# Tuning a minibinder against a cyanobacterial TetR regulator

The target, a TetR family transcriptional regulator from Cyanophyceae: MTSRHLPQQSRSRKRFEQILQAAAAVFAEVGYEAASTEAIAQRANTSIGSLYRFFPDKSAVLYALAERYAEQMRDLFVTKFNSSTVDRPLAQVVSDTVEAFDDFFTTVPGAQAIMLRSRVSPELQAVNQRADREIVAHLEAFFALRQPQMEPEQRQLAALVSVEITGALQLLSLAQTERLRQQIVTETKHILIRYLQPLFPDCDPTNEKVGS

The starting binder, 94 residues long: DDDDDDDEEVRRALERFRELAEKYRRMLERGESPSEEELEELRRLKDRIEELALSEEEKREFRRLKWELMDVFDHLVANGKRRLALILYEIVVT

This is the structural model for those sequences.
């Protein structure tokens, strides 16, 4: 039933995105509890009625914003873990991925604030847990391709531990000064590489003479 | 880019994807797995679905259908069919 005519779809999509962007700003500035749908609508330059057509309350706005970030993070993970990277040195893939997620949370408007709020929001925790399960499953498949002889339970555990370590250290890092955040990002890479490299050895032309 | 044609095309494509996924999963019960030709058919269908304008609900359904193929992926890996496993991997994760 919904029209897919470009101008109408573009206007509705634009309004939806404007509301989410405004919500991220309001939540970051005054906190979730103090935020109101009226303040979000005002920031978005839209009527409260228009906001309610998309979102029944501010919890729905927060959830929708978190879902958008989860989708963007899933897409980012796919750019690092795919068939073209499956045979690359694992240290390189891990390092690139940790840096890409750090860049996401420090440059995408509202992403850092929403991640920090997840510590006290069951709705955001549920979104993050679902997103993490998808990343774990993706990483398990990547590991299966690199070490097909490993017991499935062992590679499942390695994927789960890797995602948990990365998420915990990422959350910790975003609560710190920029200098300490960067140090934690570096430690995250070191921990993951030392954990994973013995389990998933490179198949690995780096012994040949690339200046390692 | 007619809405009615696109909506019906989306529904047909998703149902066909579901049917192929179920077929391939049932093959595992017989110790079988899809051929390269069957996986390429699935990849073409996936590519077609991605050209369509899916609703958010349809995107979630498509993602769910793709992940239901992980049993097939695991079977391919366990049987040393790495090339076929890579094809299915790209279908599922992208």
């Amino acid at each position: 039933m919904t029209s897919r005519h470009l101008p109408q779809q573009s206007r509705s999509r634009k309004r939806f995105e404007q509301i989410l962007q405004a919500a991220a700003a309001v939540f970051a500035e005054v906190g979730y509890e103090a935020a109101s749908t009226e303040a979000i609508a005002q920031r978005a330059n839209t009527s409260i009625g228009s906001l309610y057509r998309f979102f029944p309350d501010k919890s729905a706005v927060l959830y929708a914003l978190a879902e958008r970030y989860a989708e963007q993070m899933r897409d980012l993970f796919v750019t690092k873990f795919n068939s073209s990277t499956v045979d690359r040195p694992l240290a390189q893939v891990v390092s690139d991925t940790v840096e890409a997620f750090d860049d996401f949370f420090t440059t995408v408007p509202g992403a850092q604030a929403i991640m920090l709020r997840s510590r006290v929001s069951p709705e955001l925790q549920a979104v993050n847990q679902r997103a993490d399960r998808e990343i774990v499953a993706h990483l398990e498949a990547f590991f299966a391709l690199r070490q097909p002889q490993m017991e499935p339970e062992q590679r499942q555990l390695a994927a789960l531990v890797s995602v948990e370590i990365t998420g915990a250290l990422q959350l910790l890092s975003l609560a710190q000064t920029e200098r300490l955040r960067q140090q934690i990002v570096t430690e995250t890479k070191h921990i993951l590489i030392r954990y994973l490299q013995p389990l998933f050895p490179d198949c690995d032309p780096t012994n040949e003479k690339v200046g390692s | 880019d007619d809405d009615d044609d696109d909506d019906e095309e989306v529904r047909r494509a998703l149902e066909r994807f579901r049917e192929l996924a179920e077929k391939y999963r049932r093959m595992l019960e017989r110790g079988e797995s899809p051929s390269e030709e069957e996986l390429e058919e699935l990849r073409r269908l996936k590519d077609r679905i991605e050209e369509l304008a899916l609703s958010e609900e349809e995107k979630r359904e498509f993602r769910r259908l793709k992940w239901e193929l992980m049993d097939v992926f695991d079977h391919l890996v366990a049987n040393g069919k790495r090339r076929l496993a890579l094809i299915l991997y790209e279908i599922v994760v992208t």

The binder's third and fourth helices cover a helical patch of the target, including A137, H138, A141, F142 and L145, and the neighbouring loop from F81 to D87. All structures here are computed, and every effect on binding is judged from a predicted interface rather than measured. Each design is compared with the baseline, the best one so far.

## W67R + K81G

Binder W67 lies against target A137 and H138, while loop residue K81 has no stable partner. What do arginine and glycine do here? The modelled interaction gets weaker. Binder R63 gains a salt bridge to target E134, but R67 holds nothing, suggesting that the tryptophan's packing is missed.

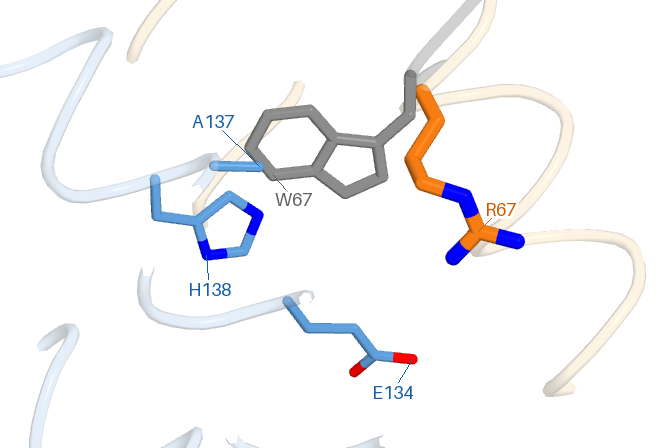
W67R near target E134, A137 and H138, with the old side chain gray, the new one orange and target residues blue. These views use one predicted model apiece and draw its polar contacts as dashes; some don't hold up in repeat predictions, and the text doesn't count them.

## D7E + M70F

Binder D7 pairs with target R4, and M70 grazes target A141. What if both grow? The design underperforms badly in silico. F70 reaches target A137 and H138, but the binder shifts, the R4 salt bridge disappears and binder W67 loses H138. The two aromatics may compete for one surface.

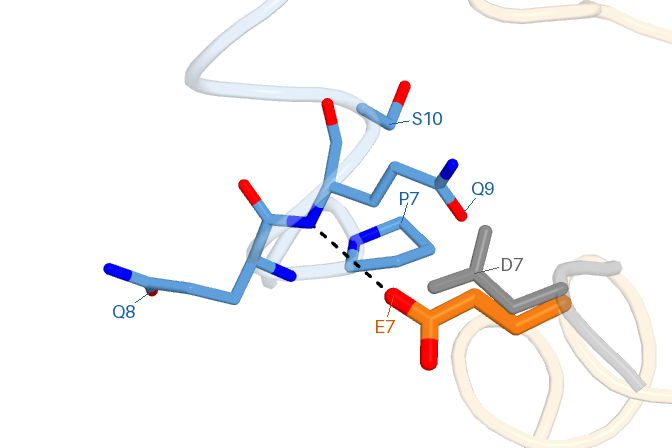
D7E near target Q8 and Q9, with the old binder overlaid on the new pose.

## R60Q + Y89F

Binder Y89 nestles among target H138, A141, F142 and L145, hydrogen bonding to H138 and the F81 backbone. What happens when it loses its hydroxyl and the unengaged R60 becomes glutamine? The pair is predicted to be helpful and becomes the baseline. F89 keeps most of the packing without those bonds, so this largely nonpolar pocket may prefer a plain ring, though R60Q could contribute.

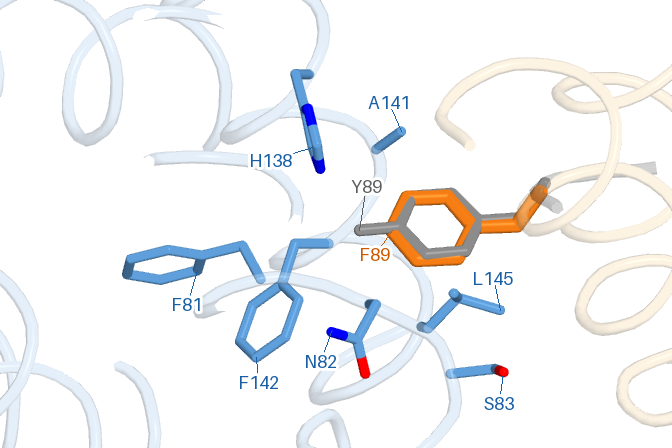
Y89F among target F81, H138, F142 and L145.

## D6E + F89W

Binder F89 occupies that pocket, and D6 rests on target R4. How do larger replacements fare? They weaken the modelled interaction. W89 adds contact with target F81, but E6 only brushes R4, and binder T94 leaves target V78. The bulkier ring may nudge the end of its helix away.

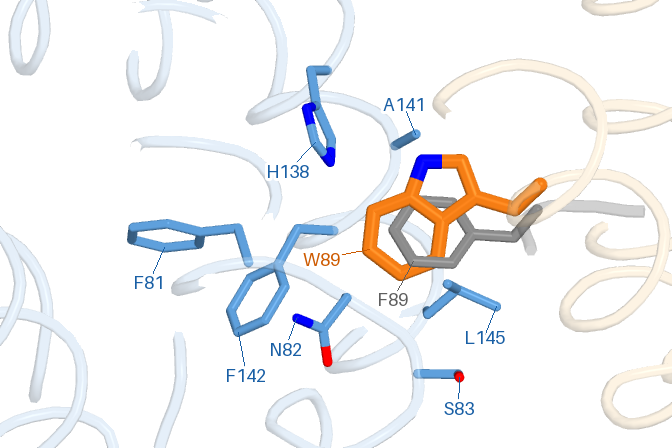
F89W among target F81, H138, F142 and L145.

## S55G + V93N

Binder V93 touches target H138, and S55 sits in a loop without a partner. What comes of asparagine at 93 and glycine at 55? The combination is predicted to be harmful. N93 hydrogen bonds to target H138 and the F81 backbone, yet the binder moves, loosening its W67 and T94 contacts. The new bonds may not repay the lost packing.

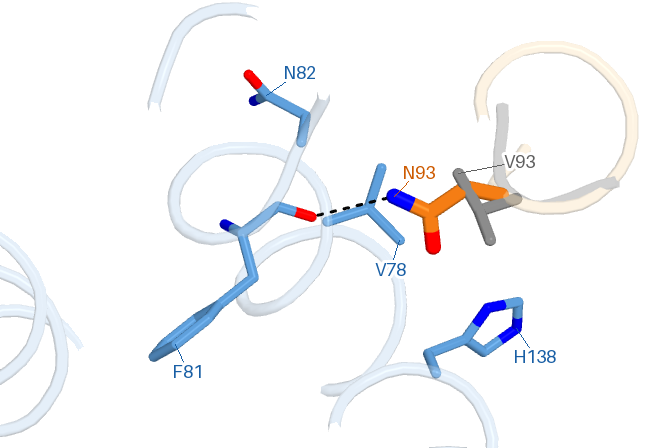
V93N near target V78, F81 and H138.

## S55T + W67G

What if binder W67, which covers target A137 and H138, becomes glycine while the free S55 becomes threonine? This design underperforms in silico. G67 makes no lasting contact and T55 merely skims target R4. The missing ring is the likely cause, and glycine also tends to destabilize helices.

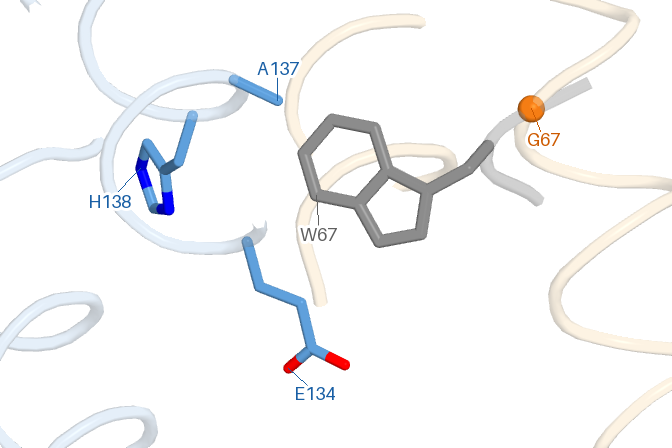
W67G near target E134, A137 and H138.

## L54E + F89Y

Binder L54 has no steady target contact, while F89 sits between target H138 and L145. How does a charge at 54 combine with tyrosine's return at 89? The modelled interaction gets far weaker, and the binder cannot be placed reliably. Tyrosine was accommodated at the start, so suspicion falls on L54E, perhaps through the binder's fold, but it is not tested alone.

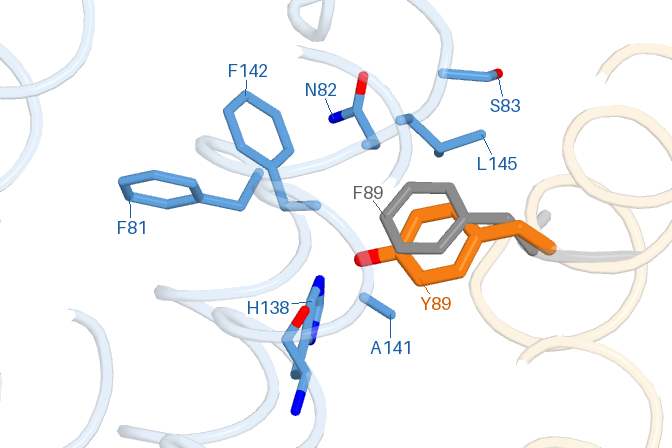
F89Y overlaid on the earlier pose, near target F81, H138 and L145.

## D6E + W67M

Binder D6 contacts target R4, and W67 spans target A137 and H138. What do glutamate and methionine make of these spots? Predicted binding weakens. M67 keeps only A137, E6 loses R4, and binder R82 drops a hydrogen bond to the target's L145 backbone. A slim nonpolar chain seems a poor substitute for a broad ring.

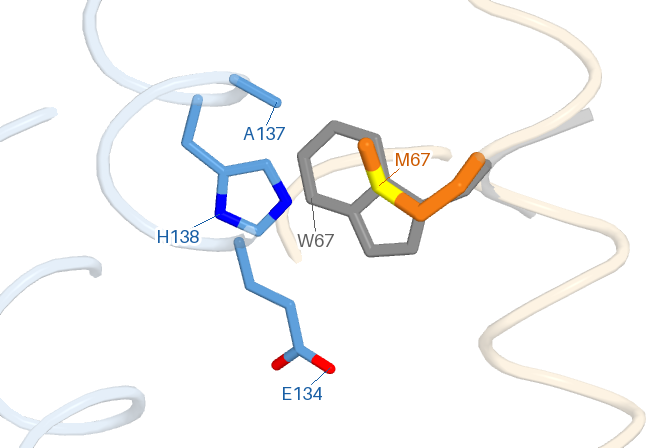
W67M near target E134, A137 and H138.

## A53D + D74Y

Binder A53 touches target L6 and bonds to target R4 through its backbone, while binder D74 just reaches target R155. What follows from aspartate at 53 and tyrosine at 74? The design outperforms the baseline in silico, and both mutations carry forward.

Y74 lies across target E140, A141, A144 and R155 and hydrogen bonds to the A141 backbone. The binder shifts, trading salt bridges with target R4 for ones from D53 to target R13 and from R63 to target E134. Both the wider packing and the new charge pairs plausibly help.

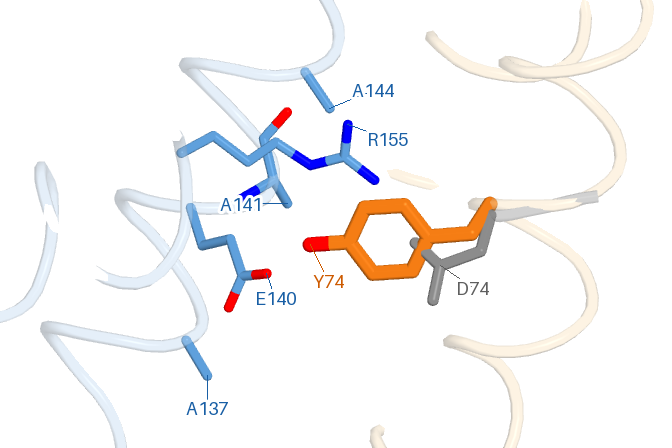
D74Y near target E140, A141, A144 and R155.

## F89V + E90N

Binder F89 fills the pocket by target F142, and E90 hydrogen bonds to the side chain and backbone of target S83. What if both shrink? The change is predicted to be very harmful, leaving no dependable bound arrangement. Valine is probably too small for the pocket, and asparagine may fall short of the loop.

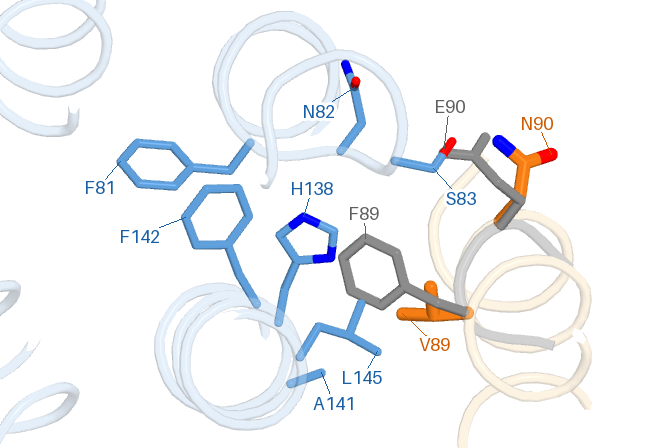
F89V + E90N near target S83, H138, F142 and L145.

## R63F + F73I

Binder R63 pairs with target E134 but sits near the like charge of target R74, and binder F73 leans on target A141 and L145. How do phenylalanine at 63 and isoleucine at 73 compare? The modelled interaction gets much weaker. F63 touches E134 without a salt bridge, I73 loses hold of the target, and binder Y74 loses its hydrogen bond. Either mutation could be responsible.

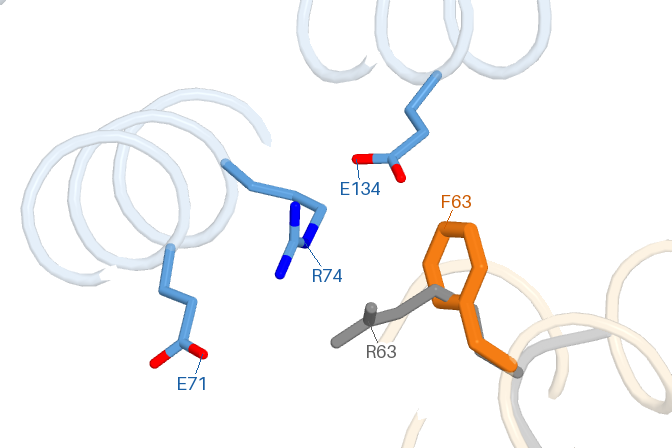
R63F near target E71, R74 and E134.

## R63H + F89I

What if histidine replaces binder R63, the partner of target E134, and isoleucine takes F89's place in the pocket? The pair underperforms in silico. H63 hydrogen bonds to E134, but I89 retains only target A141. A branched side chain apparently fills this space less well than a ring, and the lost salt bridge may add to the cost.

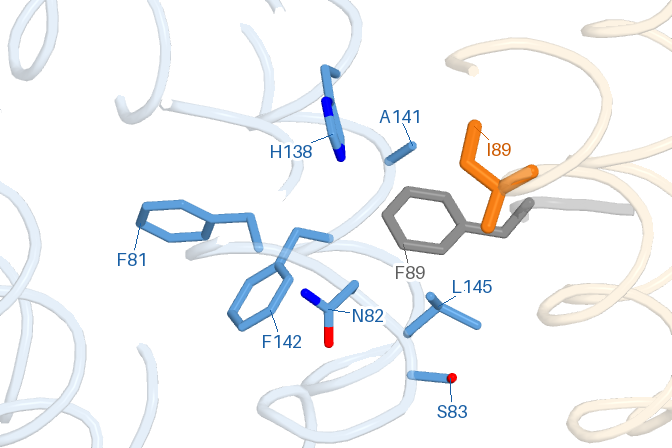
F89I among target H138, A141, F142 and L145.

## R82G + E90S

Binder R82 forms a salt bridge with target D87 and bonds to the L145 backbone, while binder E90 holds target S83. What does shortening both do? Predicted binding falls sharply, with no trustworthy placement of the binder. These long polar side chains may fasten the fourth helix to the target's loop.

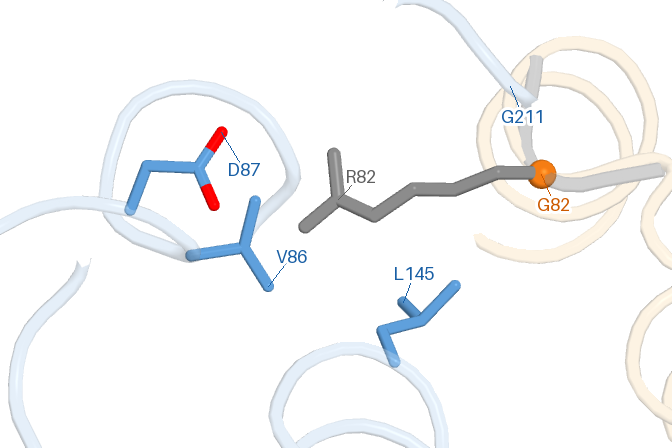
R82G overlaid on the earlier pose, near target V86, D87 and L145.

## W67R + Y74I

Binder W67 now contacts target E134 as well as A137 and H138, and binder Y74 covers the area around target A141. How do arginine and isoleucine serve? They are predicted to be strongly harmful. The binder shifts, R67 pairs with E134, and I74 only grazes target A144 and R155. The salt bridge seems unable to offset the lost aromatic surface.

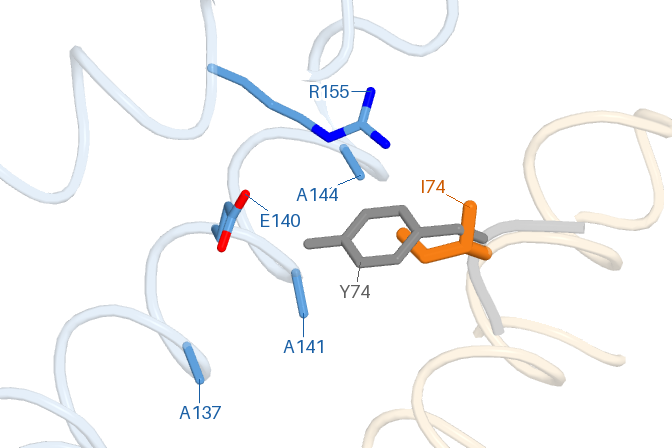
Y74I near target E140, A141, A144 and R155.

## Y74I + R82N

Binder Y74 and R82 bond to the target backbone at A141 and L145, with R82 also pairing with target D87. What happens with isoleucine and asparagine there? The design underperforms severely in silico, and its position becomes uncertain. Y74I still allowed a defined pose alongside W67R, which hints that R82 helps hold the binder in place.

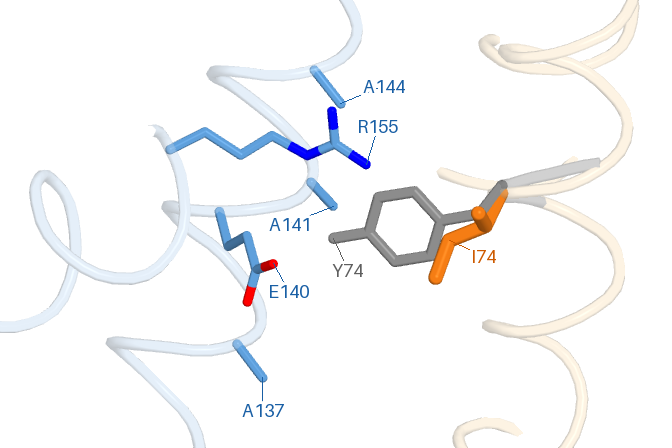
Y74I overlaid on the earlier pose, near target A141, A144 and R155.

## R83E + V93A

Binder R83 has no regular partner, and V93 meets target H138. What about reversing the charge and trimming the valine? The modelled interaction gets weaker. A93 scarcely reaches target V78 and H138, so lost packing is a likely reason, though the charge reversal may matter too.

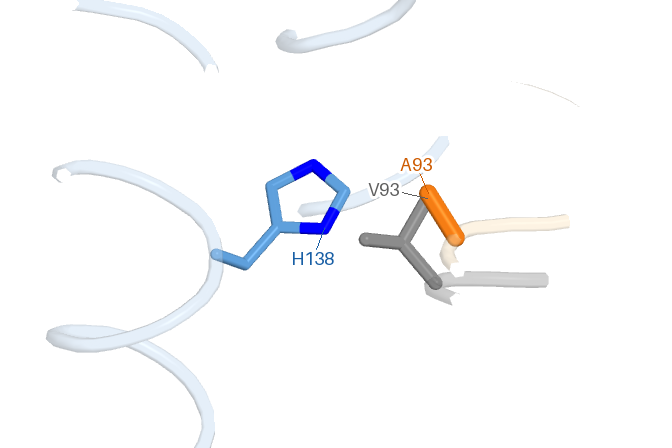
V93A beside target H138.

## R63K + R83N

Binder R63 lies between target E134 and R74. What if it becomes lysine and the unengaged R83 becomes asparagine? The pair is predicted to be harmless but no improvement, so the baseline stays. K63 keeps the salt bridge and binder N83 stays off the target, suggesting that either positive side chain serves at 63.

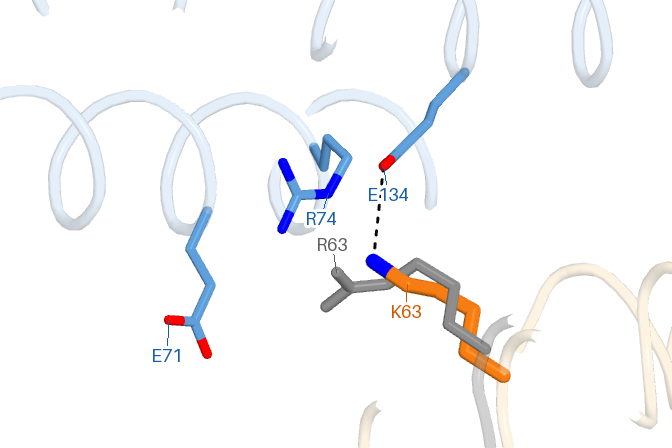
R63K near target E71, R74 and E134.

## The resulting design

The best design carries A53D + R60Q + D74Y + Y89F. It far outperforms the start in silico, and its interface is predicted with confidence.

Its sequence: DDDDDDDEEVRRALERFRELAEKYRRMLERGESPSEEELEELRRLKDRIEELDLSEEEKQEFRRLKWELMDVFYHLVANGKRRLALILFEIVVT

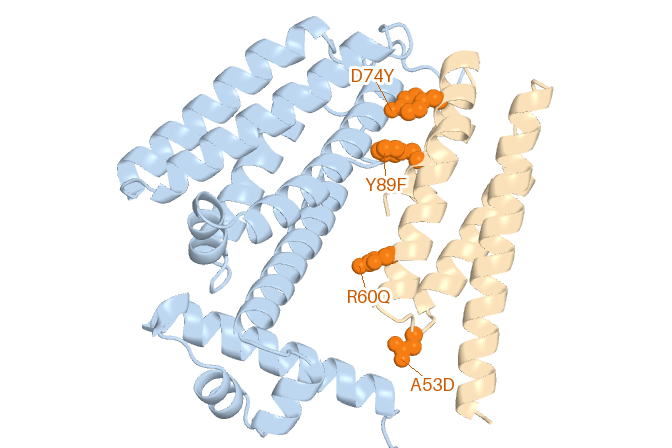
The final complex, with the target pale blue, the binder pale orange and side chains that differ from the start as orange spheres.

## What this target wants

The mutations all came in pairs, so preferences at single positions are inferences. The predictions favor aromatic side chains around the target helix from A137 to L145, whose small alanines leave room for rings. Binder W67, F73, Y74 and F89 provide them, with nonpolar V77, L86 and V93 alongside. At 89, phenylalanine appears to fit best.

Around this core, the predictions favor long polar side chains facing the target's loop, with binder R82 at target D87 and binder E90 at target S83. They also favor arginine or lysine at 63 for target E134, and possibly aspartate at 53 for target R13.

The modelling argues against removing the aromatic rings, shrinking or enlarging F89, shortening R82 or E90, and making V93 smaller or polar. Another ring at 70 and a negative charge at 54 also look risky. Above all, it discourages giving up broad packing to gain a hydrogen bond or salt bridge.